Engineer: A tryptophan on one helix stands out in this site on a YcfA family protein from Halobacteria. The target sequence is: MAKGTFSGKEIVKVMVNSGIYEWDRTNGDHAILRWEPPADHDSDARTVPVPLHDEVNMGTLRSIAEQAGAKDFDEFCAWIKRNR

The starting nanobody is: QVQLVESGGGLVQAGGSLRLSCAASGRNFRDYAMGWFRQAPGKEREIVGAIVQYLDITYYADSVRGRVTISRDYAQNTVYLQMNSLKPEDTAVYYCAAARRWSRLYRGNPDDIDYWGQGTQVTVSS

How do they meet?

Analyst: Numbering each chain sequentially, with no antibody scheme, that is target Trp79. The binder's CDR2 lies against it and target Ile20, CDR1 reaches target Arg82, and CDR3 follows target Asn17 through Ile20. All structures and outcomes here are computed, not measured, and may be mistaken.

Engineer: Does S103T make the nanobody bind more tightly or more loosely?

Analyst: More tightly, by prediction, so it becomes the parent sequence for further substitutions. Both residues at this CDR3 position only graze target Gly19, so contacts don't explain the gain. Threonine's branching may steady the loop.

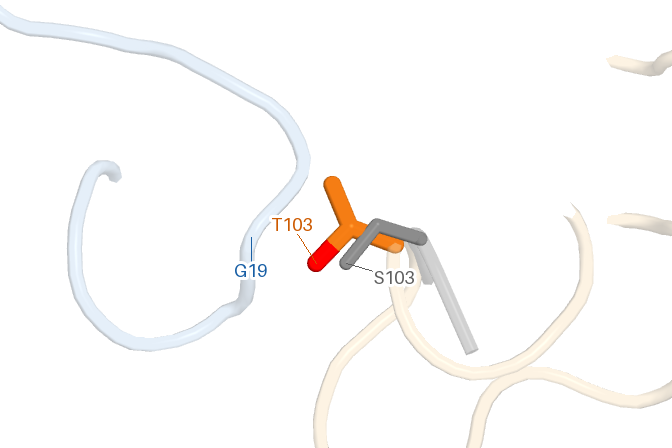
S103T beside target Gly19, with the old side chain gray, the new one orange and the target blue. Here and below, any dashes link polar atoms that lie close in one sampled model; some don't hold up in repeat predictions, and the text doesn't count them.

Engineer: Verdict on Y106R?

Analyst: Predicted to be detrimental. The CDR3 tyrosine rests on target Pro38, and with arginine the binder has no reliable placement. An aromatic face suits proline, which may matter in this version of the loop.

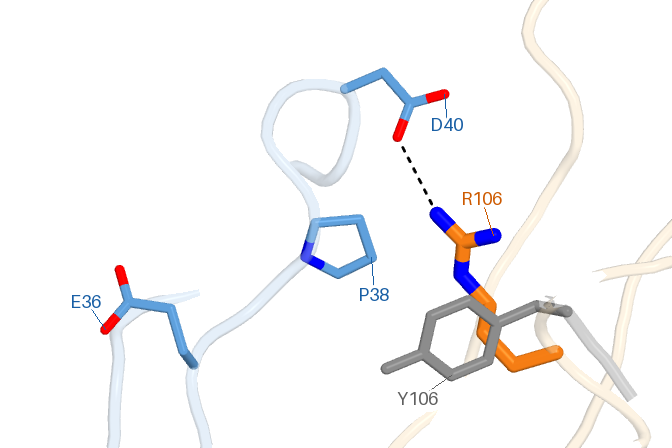
Y106R with target Glu36, Pro38 and Asp40.

Engineer: With A33S, does the binder become less sticky?

Analyst: Yes, less sticky in the model, and its pose is uncertain. This CDR1 alanine has no lasting target contact, so the interface offers no explanation.

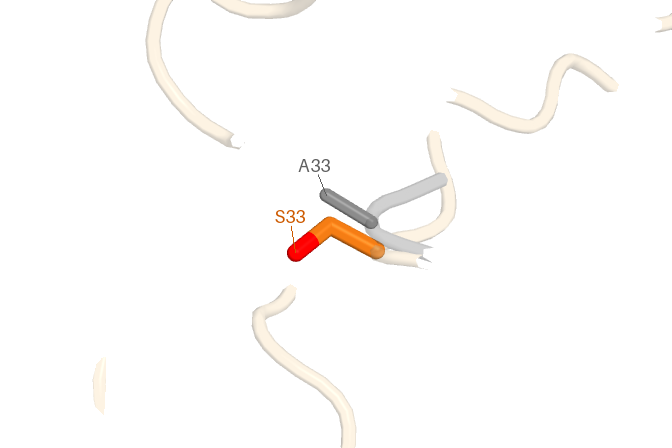
A33S, with no target residue near enough to draw.

Engineer: Is R101K tighter or looser than the parent sequence?

Analyst: Neither; predicted binding is similar, and arginine stays. Its hydrogen bond from CDR3 to the target's Asn17 backbone gives way to lysine's light contact with Asn17, Ser18 and Gly19. That bond seems dispensable.

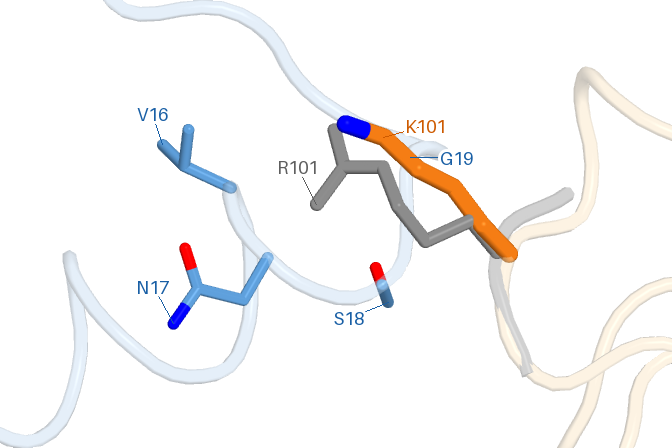
R101K with target Val16 through Gly19.

Engineer: Verdict on D31I+L55S+Y59L+R100L?

Analyst: Strongly detrimental, by prediction, with no dependable pose. In the parent sequence, Asp31 forms a salt bridge with target Arg82, Leu55 nestles against target Ile20 and Ala68 through Ala70, Tyr59 meets target Pro38, and Arg100 hydrogen-bonds to target Asn83. Any of these could account for the loss.

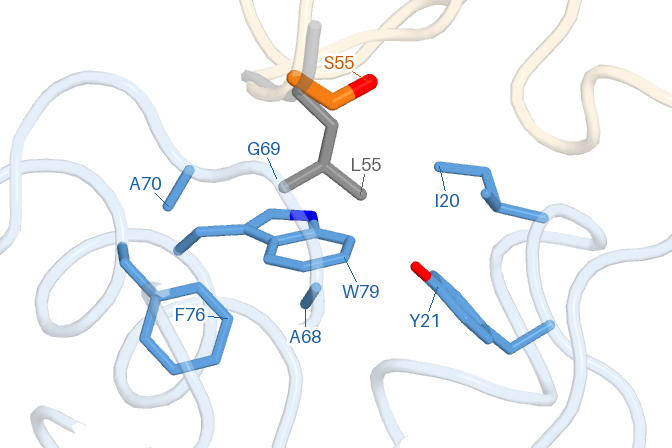
L55S laid onto the earlier pose, with target Ile20, Ala68, Phe76 and Trp79.

Engineer: Does R101T reduce stickiness?

Analyst: Yes, it is expected to, and the pose becomes unclear. Threonine is probably too short to reach target Asn17 as arginine does. Since lysine is tolerated, length or positive charge may be what counts.

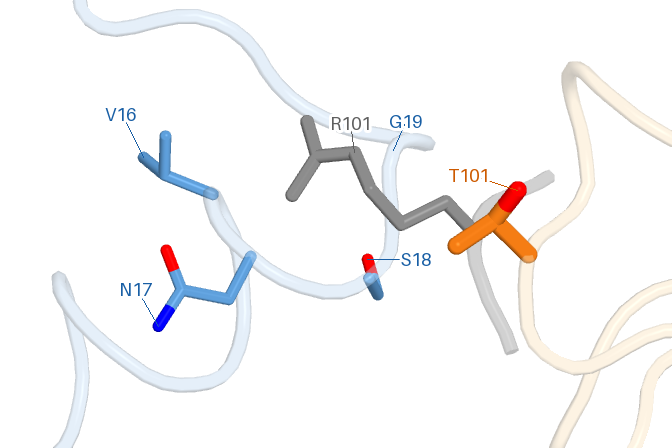
R101T with target Val16 through Gly19.

Engineer: Does Y54N+L55N+R100K+R101L tighten or loosen binding?

Analyst: It greatly loosens predicted binding, leaving no trustworthy pose. Binder Tyr54 normally lies against target Glu75 and Trp79 and hydrogen-bonds to Arg82. Small polar asparagines there and at 55 plausibly give up nonpolar packing, though the CDR3 substitutions may contribute.

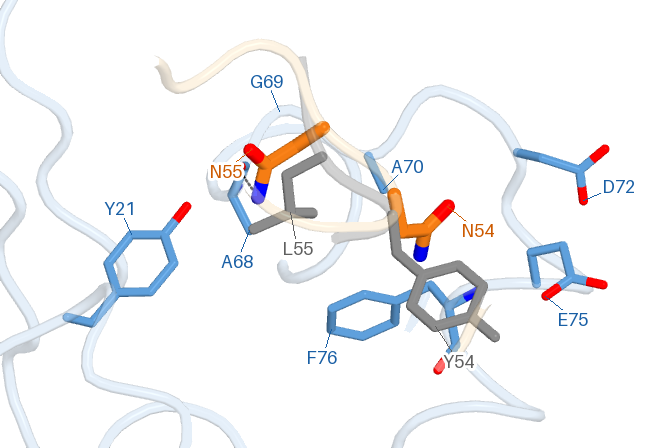
L55N and Y54N with target Tyr21, Ala68, Glu75 and Phe76.

Engineer: Your verdict on R30K+D31W+D56G+T58S?

Analyst: Detrimental in the model, with placement unresolved. Lysine keeps a positive charge near target Arg82, while tryptophan removes the acid that pairs with it. Binder Asp56 and Thr58 make backbone hydrogen bonds to target Gly69 and His41, which a floppier CDR2 might disturb. These effects can't be separated.

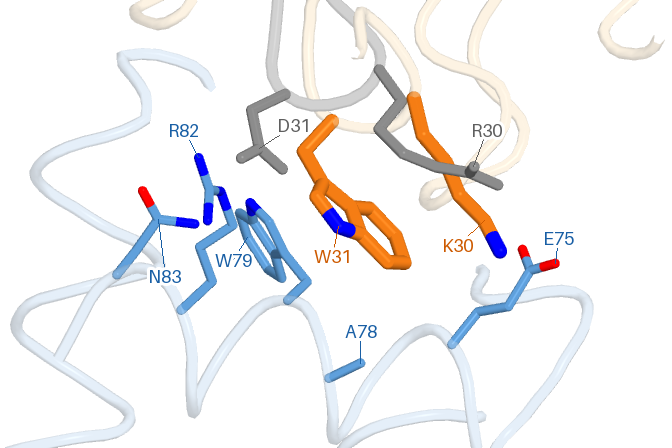
D31W and R30K with target Glu75, Trp79, Arg82 and Asn83.

Engineer: Is the binder less sticky with T103G?

Analyst: Yes, by prediction, and no clear pose emerges. Threonine only brushes target Gly19, so glycine's flexibility is a likelier cause than lost contact.

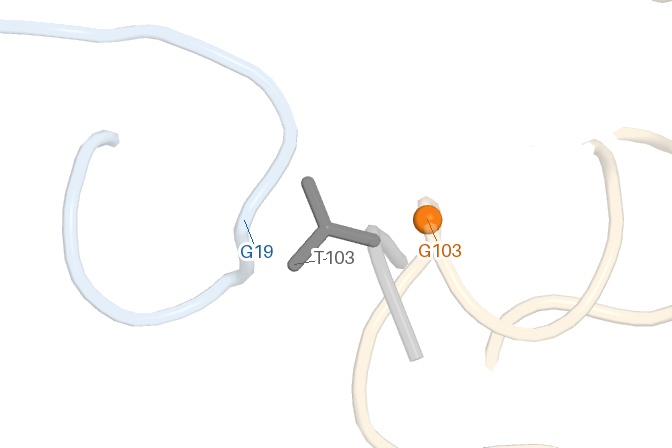
T103G beside target Gly19.

Engineer: Tighter or looser with I57L+T58I+Y59R+R107K?

Analyst: Far looser, as computed, without a settled pose. Binder Ile57, Thr58 and Tyr59 ordinarily meet target Trp35, His41 and Pro38 respectively, while binder Arg107 has no steady partner. Reshaping that CDR2 stretch may spoil its fit, but no substitution is isolated.

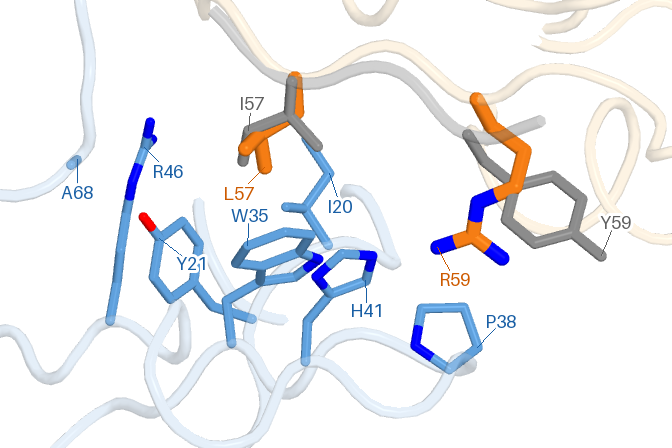
I57L and Y59R with target Trp35, Pro38 and His41.

Engineer: Verdict on D31E+Y54F+D56E+Y106I?

Analyst: Predicted to be very detrimental, with the new contacts uncertain. Both acids lengthen, binder position 54 loses the hydroxyl available to target Arg82, and 106 loses its ring against target Pro38. Even mostly conservative substitutions can be costly together.

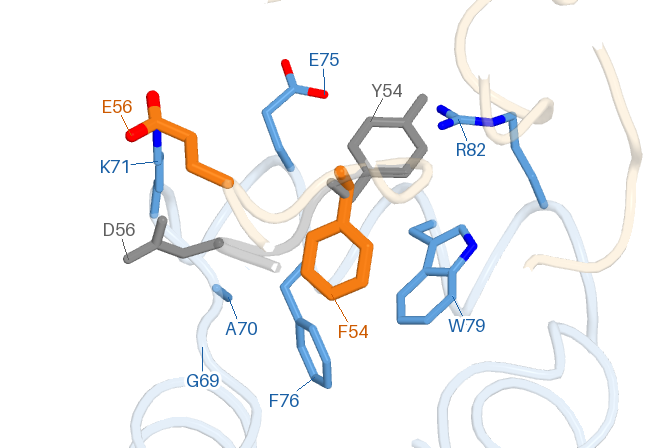
Y54F and D56E laid onto the earlier pose, with target Gly69, Lys71, Trp79 and Arg82.

Engineer: Does R101P make it less sticky?

Analyst: Yes, modelled binding weakens and the pose is doubtful. Arginine's bond to target Asn17 has no counterpart in proline, which, like threonine, is short and uncharged. It also constrains the backbone.

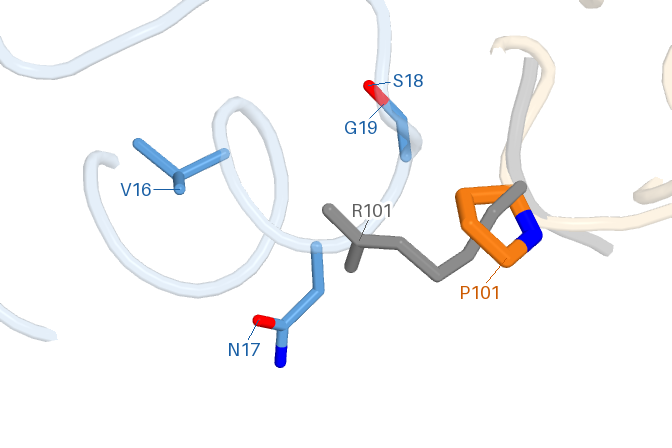
R101P with target Val16 through Gly19.

Engineer: Does Y54K+L55M+R101S+R107K hold more tightly or more loosely?

Analyst: Much more loosely, by prediction, with no convincing placement. The design removes the ring against target Trp79, alters the leucine against Ile20 and shortens the side chain reaching Asn17. Their individual shares are unknown.

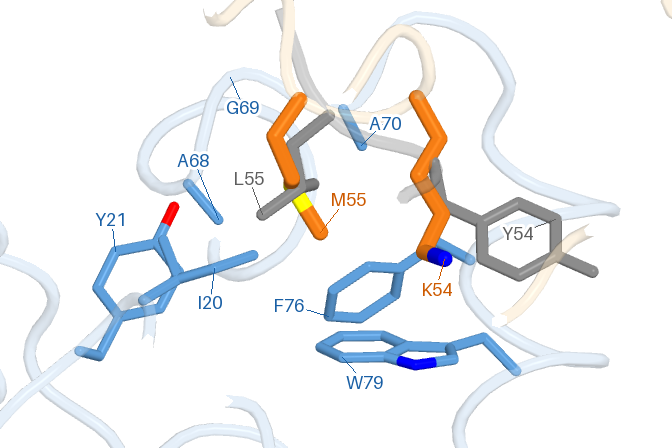
L55M and Y54K with target Ile20, Tyr21, Phe76 and Trp79.

Engineer: Verdict on W102Y+R104D+Y106R+N109D?

Analyst: Strongly beneficial in the model, and all four CDR3 substitutions enter the parent sequence. Binder Tyr102 keeps tryptophan's backbone bond to target Ser18 and its packing on Ile20, and adds packing on Gly19. Binder Arg106, unfavorable alone earlier, just skims target Pro38, while 104 and 109 have no steady contact before or after.

Elsewhere, binder Tyr54 gains a backbone bond to target Lys71, and binder Arg65 settles against target His41 as Thr58 loses its bond there. This design alone can't assign the credit.

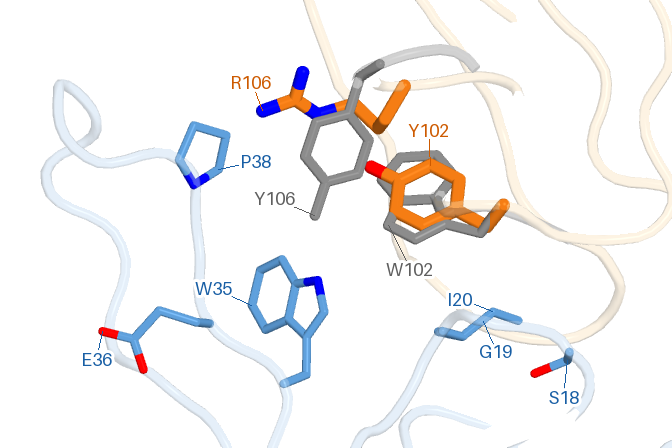
W102Y and Y106R with target Ser18, Gly19, Ile20 and Pro38.

Engineer: With V52P+Y54K+R100K+Y102M, does stickiness drop?

Analyst: Yes, sharply, by prediction, and the pose is unreliable. Binder Val52 and Tyr102 both cover target Ile20, Tyr54 covers target Trp79, and Arg100 bonds to target Asn83. Disturbing both loops at once probably sacrifices too much packing.

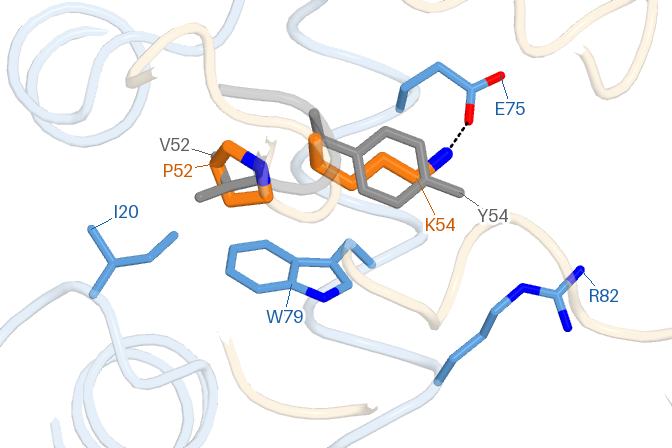
Y54K and V52P with target Ile20, Glu75, Trp79 and Arg82.

Engineer: Is Y102W alone tighter or looser?

Analyst: Far looser, as modelled, which shows that tyrosine matters in this background. Tryptophan keeps the same contacts with target Ser18, Gly19 and Ile20, so those don't explain it. Its bulk may shift the binder, whose Arg65 stops packing against target His41 and whose Arg30 trades target Arg82 for a salt bridge with Glu75.

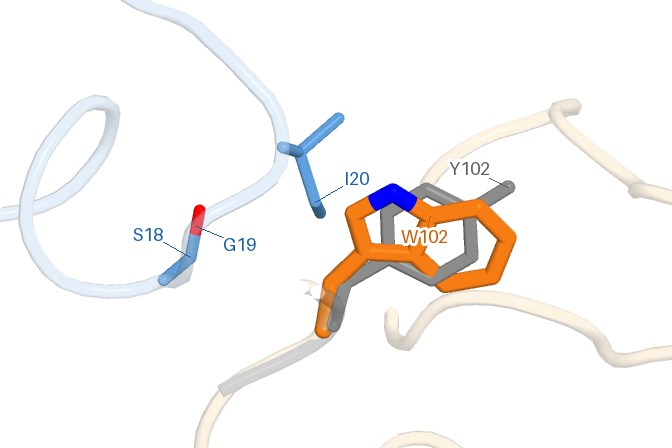
Y102W with target Ser18, Gly19 and Ile20.

Engineer: Verdict on Q53K?

Analyst: Predicted to be detrimental. The CDR2 glutamine leans on target Trp79, whereas lysine finds no steady partner. Binder Tyr54 also loses its contacts with target Lys71, Glu75 and Arg82. New hydrogen bonds to target Arg46 and a salt bridge from binder Arg30 to target Glu75 apparently don't compensate.

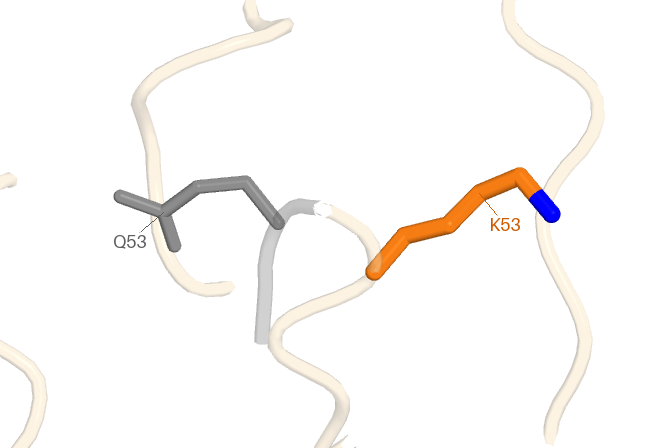
Q53K, with the old binder laid onto the new pose and no target residue near enough to draw.

Engineer: Does T103D leave it less sticky?

Analyst: No, about equally sticky in the prediction, so threonine stays. Both now sit against target Gly19. Aspartate adds a backbone bond there, and binder Arg101 gains packing on target Ser18, without evident benefit.

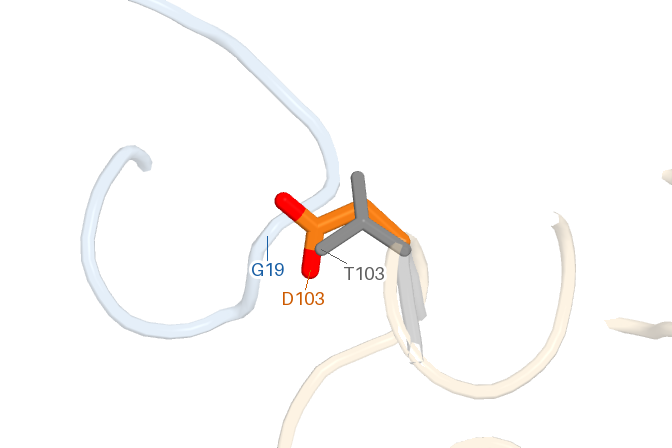
T103D beside target Gly19.

Engineer: Does Q53P bind more tightly or more loosely?

Analyst: More tightly, by prediction, and it is kept. Proline gives up glutamine's packing on target Trp79, only grazing it and Ile20, so contacts don't explain the gain. Its ring may hold CDR2 in a shape that suits neighboring Tyr54 and Leu55.

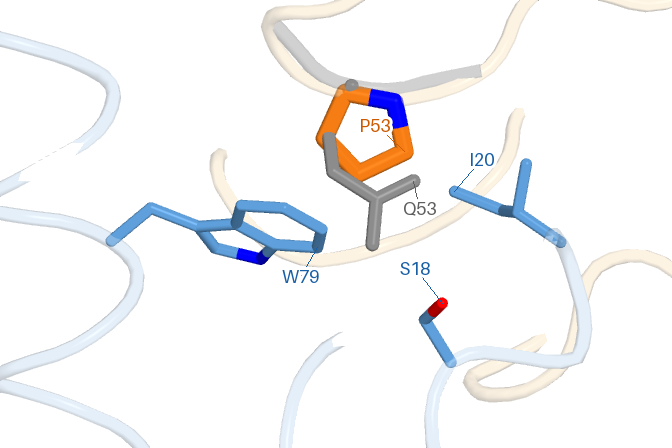
Q53P with target Ser18, Ile20 and Trp79.

Engineer: Which design comes out best overall?

Analyst: Q53P+W102Y+S103T+R104D+Y106R+N109D, predicted to bind far better than the start, with a confidently modelled interface. Its sequence is: QVQLVESGGGLVQAGGSLRLSCAASGRNFRDYAMGWFRQAPGKEREIVGAIVPYLDITYYADSVRGRVTISRDYAQNTVYLQMNSLKPEDTAVYYCAAARRYTDLRRGDPDDIDYWGQGTQVTVSS

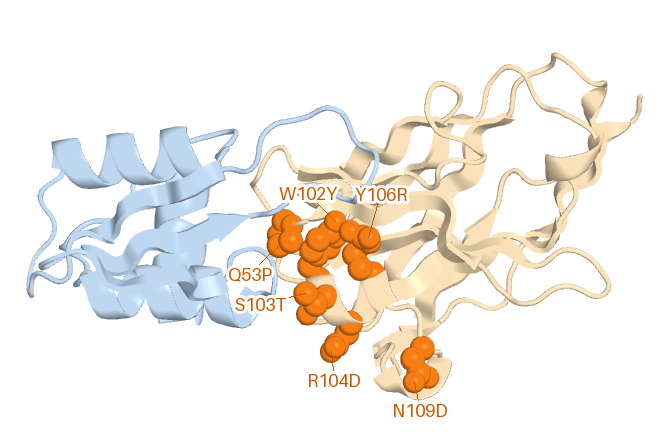
The final complex, with the target pale blue, the binder pale orange and side chains differing from the start as orange spheres.

Engineer: What does this target want from a binder?

Analyst: The predictions favor nonpolar cover for target Ile20 and Trp79, from binder Val52, Tyr54, Leu55 and Tyr102, alongside backbone bonds to target Ser18, Gly69 and Lys71. Binder Asp31 and Asp56 supply acids for target Arg82 and Arg46. Among these binder residues, only Tyr102 is tested singly; support for the others comes from contacts and combined substitutions.

They also favor proline at binder position 53, alanine over serine at 33, a long positive side chain at 101, and threonine or aspartate at 103. They disfavor lysine at 53, threonine or proline at 101, tryptophan at 102, glycine at 103, and combinations that replace Tyr54 or Leu55.